# Antibody variants against a Streptomycetaceae helix-turn-helix protein

The target is a helix-turn-helix domain-containing protein from Streptomycetaceae.

Target sequence: MDIPEVAQAAALAEVAKLGHDRGELLRQADELLTRIKPAAVKAVQAGAGRNRVRELAGVSTTLWYEWLDEAGIQVRPRAAKKTATKKATTSRKRETS

Starting antibody Fv, numbered sequentially along each chain: VH: EVQLQQSGAELVKPGASVKLSCTASGFTITDVSMHWVKQRPEQGLEWIGRINPGSGRTKYDPKFQGKATITADTSSNSAYLQLSSLTSEDTAVYYCSRVIGGVPFDYWGQGTLVTVSA VL: DIQMTQSPSSLSASLGGKVTITCKASQDLHPNIAWYQHKPGKGPRLLIHEDLTLAPGIPSRFSGSGSGRDYSFSISNLEPEDIATYYCLQLASGHTFGGGTKLEIK

All structures and binding effects described here are computed, not measured.

## CDR-H3 and neighbouring CDR-L1

Trial 1 makes two changes to the starting design, the first reference: VH V99->T and VH I100->E. V99 rests against target A71, while I100 only brushes target A71 and G72. The prediction is about level, so the reference stays. Both new residues make only glancing contact, and salt bridges to target E70 and K42 disappear elsewhere. Added polarity seems to find no useful partner here.

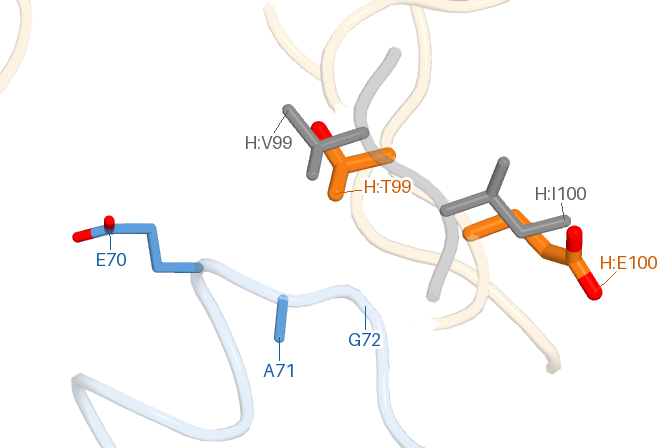
VH V99->T and I100->E near target E70, A71 and G72, with old side chains gray, new ones orange and target residues blue. In every panel, a dashed line is a polar contact in that particular model; the text follows the consensus of the predictions, so the two can differ.

Trial 2 is VH G102->I, replacing a glycine whose backbone hydrogen-bonds to that of target A71. The variant outperforms the reference in silico and replaces it. Isoleucine lies against target P38, V41 and K42, while VH N52 and VL H95 gain hydrogen bonds to target I73 and E70. Covering this helical surface, probably including the lysine's hydrocarbon stem, appears to outweigh losing the glycine's bond and some other contacts.

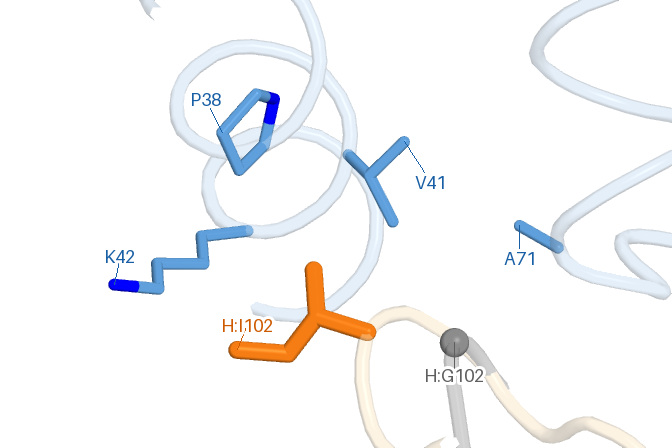
VH G102->I with target P38, V41, K42 and A71.

Trial 3, VL N32->S, shortens a residue that now only grazes target T34 and P38. The modelled interaction holds steady, and the change is not kept. Serine grazes the same pair, suggesting that either small polar side chain fits.

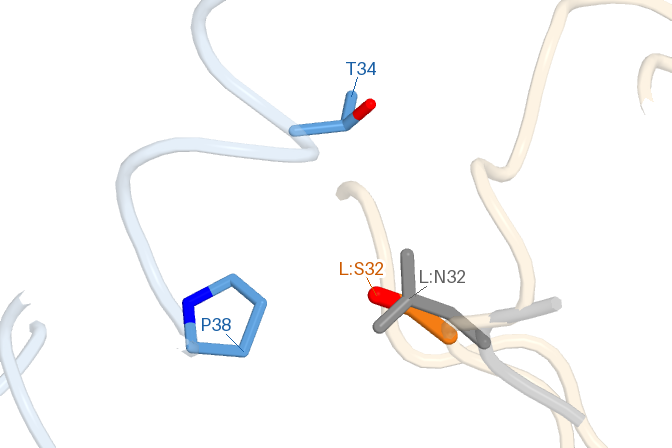
VL N32->S beside target T34 and P38.

## The VH loops around target D69 and E70

Trial 4 combines VH S33->K and VH R57->Y. The serine hydrogen-bonds to the backbone of target E70; the arginine lies against target Y65 and D69, forming a salt bridge with the latter. This pair comes out far behind in the prediction and is dropped. The variant cannot be placed reliably, so its contacts are unknown. Crowding by lysine or loss of the salt bridge could each be responsible.

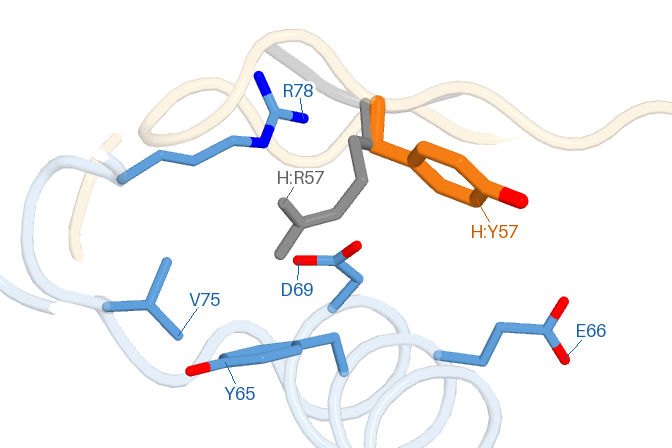
VH R57->Y, with the variant laid onto the earlier design's pose, near target Y65, E66, D69, V75 and R78.

In trial 5, VH I100->V trims a side chain in faint contact with target Q45 and A71. It ties in silico, leaving the reference in place. Valine still brushes A71, and this side chain probably contributes little.

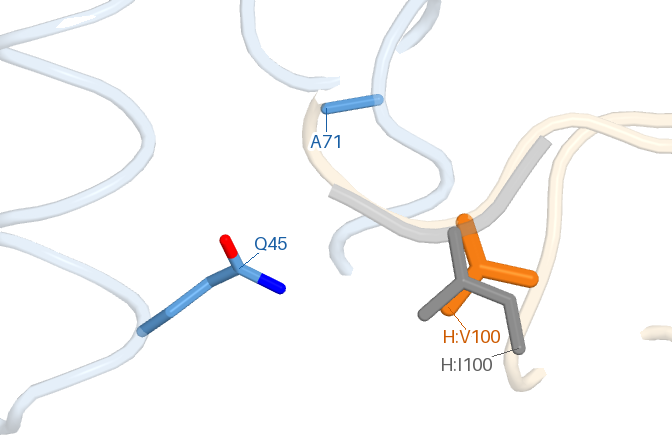
VH I100->V near target Q45 and A71.

Trial 6 pairs VH H35->Y with VL L29->I. The histidine scarcely reaches target E70, and the leucine has no consistent target contact. The modelled interaction gets stronger, and both changes enter the reference. Tyrosine hydrogen-bonds to the E70 backbone, while isoleucine skims target T34. Nearby, VH S33 shifts its bond to the backbone of target D69, and VH V99 settles back against target A71. Tyrosine's longer reach is a plausible explanation, but neither change is tested alone.

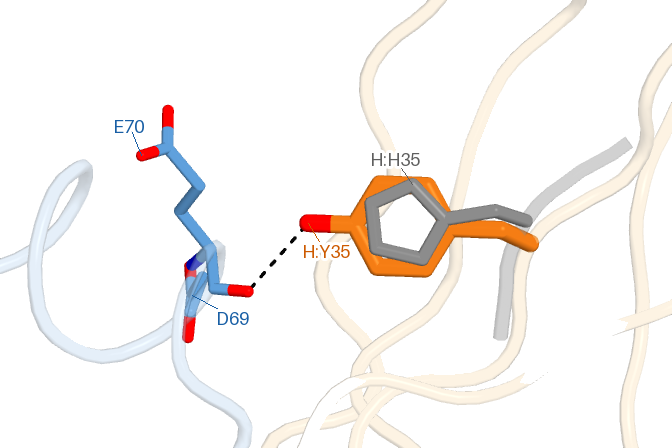
VH H35->Y with target D69 and E70.

Trial 7 introduces VH V32->Y and VH K59->Q. The valine lightly touches target G72 and Q74, and the lysine forms a salt bridge with target E66. The variant underperforms badly in silico and is discarded. No dependable pose emerges. Tyrosine may be too bulky, or the lost charge pairing may matter; the trial cannot separate these possibilities.

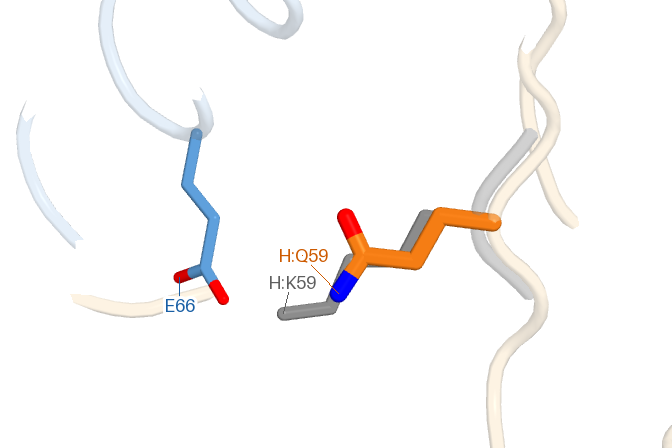
VH K59->Q beside target E66.

Trial 8 makes VH T30->P and VH S33->R. The threonine's backbone hydrogen-bonds to target Q74, and the serine bonds to the backbone of target D69. The modelled interaction gets much weaker, so neither is kept. Again the pose is uncertain. Proline restricts the backbone and lacks an amide hydrogen, which could disturb the loop. As in trial 4, a long positive residue at VH 33 is also suspect, though never tested alone.

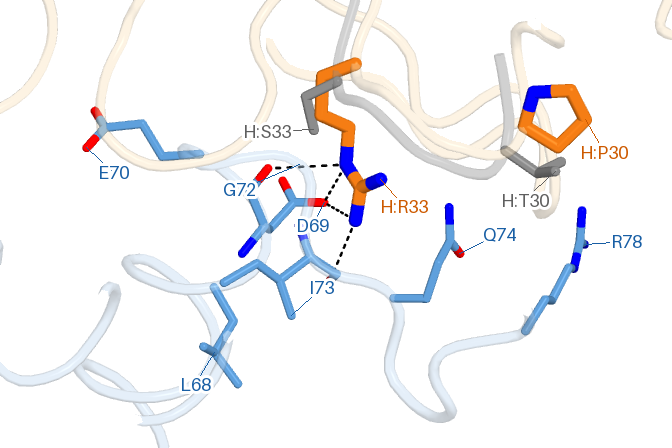
VH S33->R and T30->P near target L68, D69, E70, G72, I73, Q74 and R78.

Trial 9, VH S33->G, removes the hydroxyl that bonds to the target D69 backbone. The prediction hardly moves, and serine stays. Glycine only skims target D69 and G72, and VH N52 loses its bond to target Q74. Small size may matter more here than hydrogen bonding.

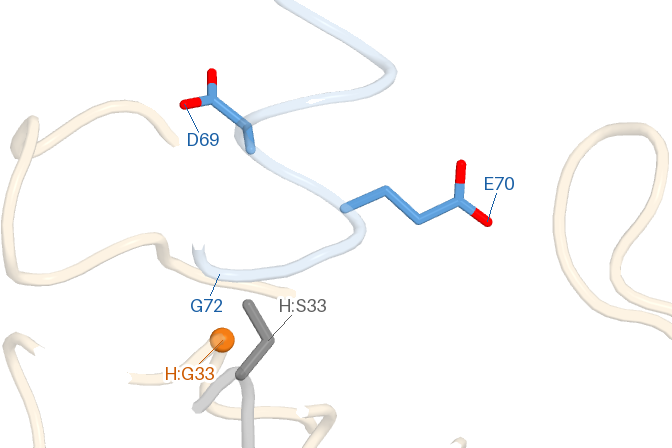
VH S33->G with target D69, E70 and G72.

Trial 10 is VH Y35->R, replacing the tyrosine bonded to the target E70 backbone. It comes out far behind in the prediction and is set aside. Arginine keeps that bond, but VH S33, VH V99 and VL A92 lose contacts with target D69, A71 and K37, respectively. A flexible, charged side chain may fit this spot poorly and unsettle its neighbours, even with acidic target residues nearby.

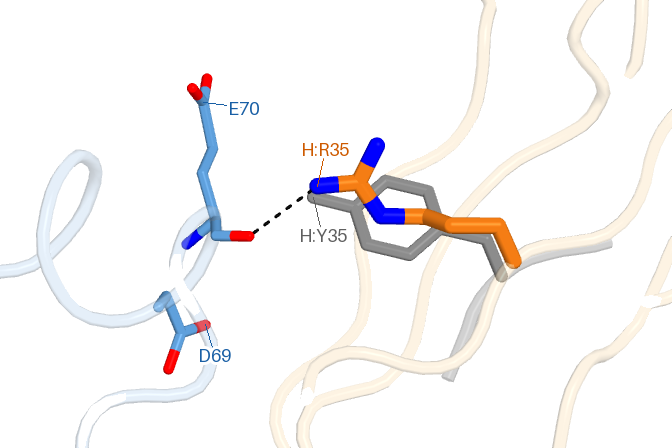
VH Y35->R with target D69 and E70.

## CDR-L1 along the target helix

Trial 11, VL D28->Y, replaces an aspartate pressed against target E31, another negative residue. The variant comes out ahead in the prediction and becomes the reference. Tyrosine lies across target E31, T34 and R35. The gain likely reflects both relief of charge repulsion and broader contact with the helix.

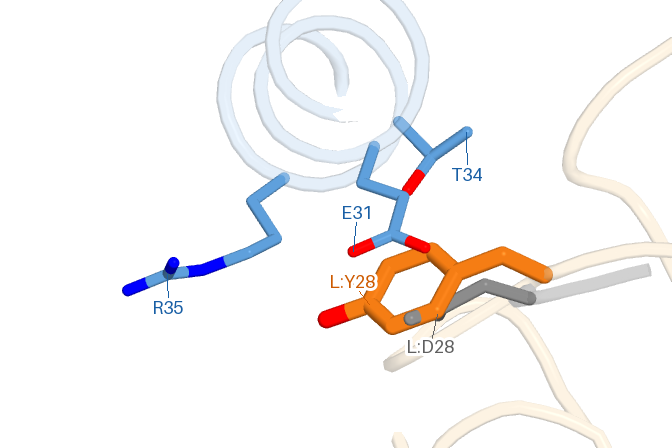
VL D28->Y with target E31, T34 and R35.

Trial 12 is VL N32->Y. In the current reference, this asparagine hydrogen-bonds to the backbone of target T34 and rests on target P38. The modelled interaction gets weaker, so asparagine stays. The ring contacts target K37 and P38, but the bond to T34 disappears, as do contacts with T34 from VL H30 and A92. Since serine was tolerated earlier, bulk that displaces neighbours seems the likely problem.

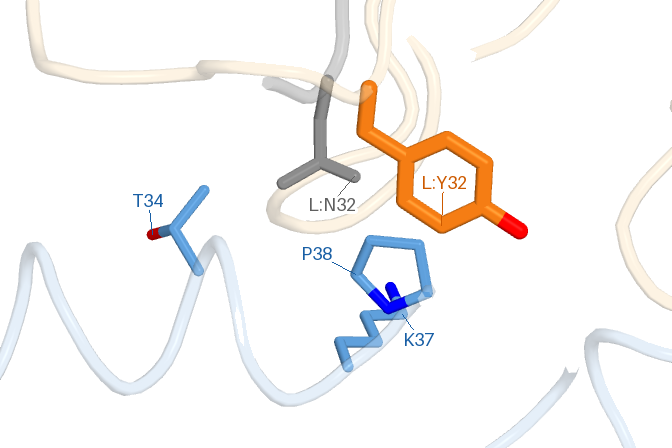
VL N32->Y with target T34, K37 and P38.

## Polar contacts across VH and VL

Trial 13 combines VH T30->S and VL E50->S. The threonine's backbone bonds to target Q74, and the glutamate forms a salt bridge with target K42. The variant draws level in silico and is not adopted. VH S30 only brushes Q74, while VL S50 has no lasting target contact. The lost interactions may be worth little because water competes for such polar groups.

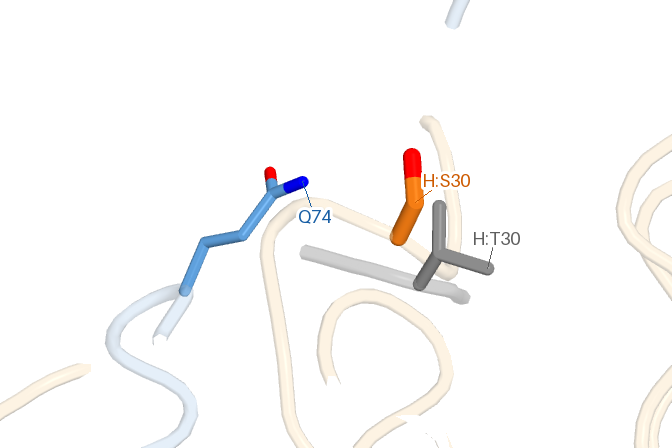
VH T30->S beside target Q74.

Trial 14, VL G94->R, adds a positive side chain where glycine just reaches target E70. The predicted result is much the same, and the reference stands. Arginine also only grazes E70, apparently without being positioned for a salt bridge.

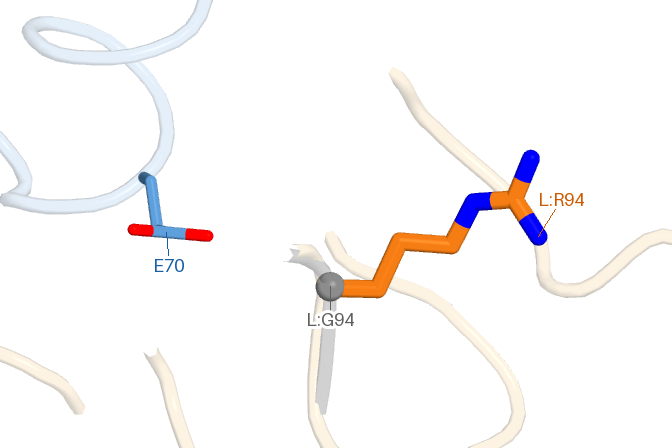
VL G94->R beside target E70.

Trial 15 is VH N52->H. The asparagine sits against target D69, hydrogen-bonding to it and to the backbone of target I73. The modelled interaction is essentially unchanged, so asparagine remains. Histidine preserves these contacts and adds one with target G72, while VH S55 loses its bond to D69. Gain and loss may cancel.

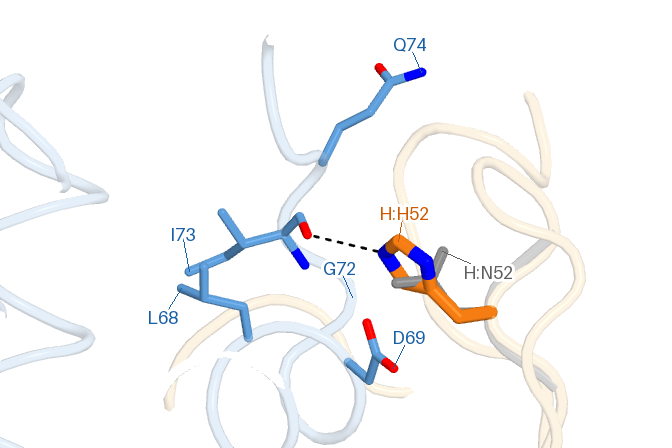
VH N52->H, with the old binder laid onto the new pose, near target L68, D69, G72, I73 and Q74.

## The whole interface

The best design is that of trial 11, carrying VH H35->Y, VH G102->I, VL D28->Y and VL L29->I. It far outperforms the start in silico, although its interface is predicted with only moderate confidence.

Final sequence: VH: EVQLQQSGAELVKPGASVKLSCTASGFTITDVSMYWVKQRPEQGLEWIGRINPGSGRTKYDPKFQGKATITADTSSNSAYLQLSSLTSEDTAVYYCSRVIGIVPFDYWGQGTLVTVSA VL: DIQMTQSPSSLSASLGGKVTITCKASQYIHPNIAWYQHKPGKGPRLLIHEDLTLAPGIPSRFSGSGSGRDYSFSISNLEPEDIATYYCLQLASGHTFGGGTKLEIK

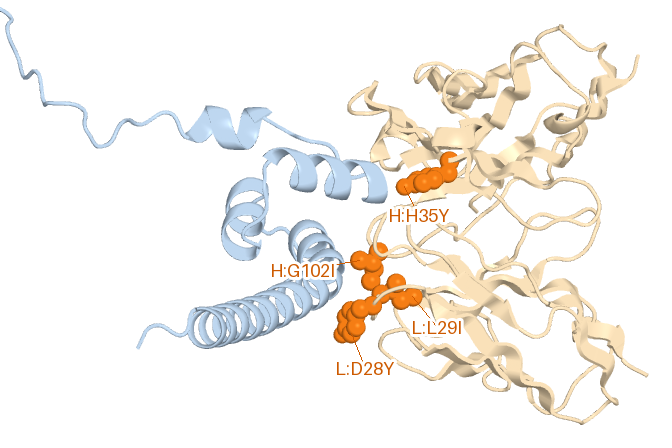
The final complex, with the target pale blue, the binder pale orange and side chains that differ from the start as orange spheres.

The predictions favor covering the target's helical surface: a hydrophobic side chain at VH 102 against target P38, V41 and K42, and an uncharged aromatic at VL 28 beside target E31. Around target D69 and E70, they favor tyrosine at VH 35 (introduced together with VL I29), a small residue at VH 33, and hydrogen-bonding asparagine or histidine at VH 52. The salt bridges from VH R57 and K59 to target D69 and E66 seem worth preserving, though that evidence comes from paired changes.

The predictions disfavor aspartate at VL 28, arginine at VH 35 and a bulky ring at VL 32, and possibly long positive side chains at VH 33. Overall, they favor added contact that leaves the backbone hydrogen bonds around target T34, K37 and D69 to A71 largely intact.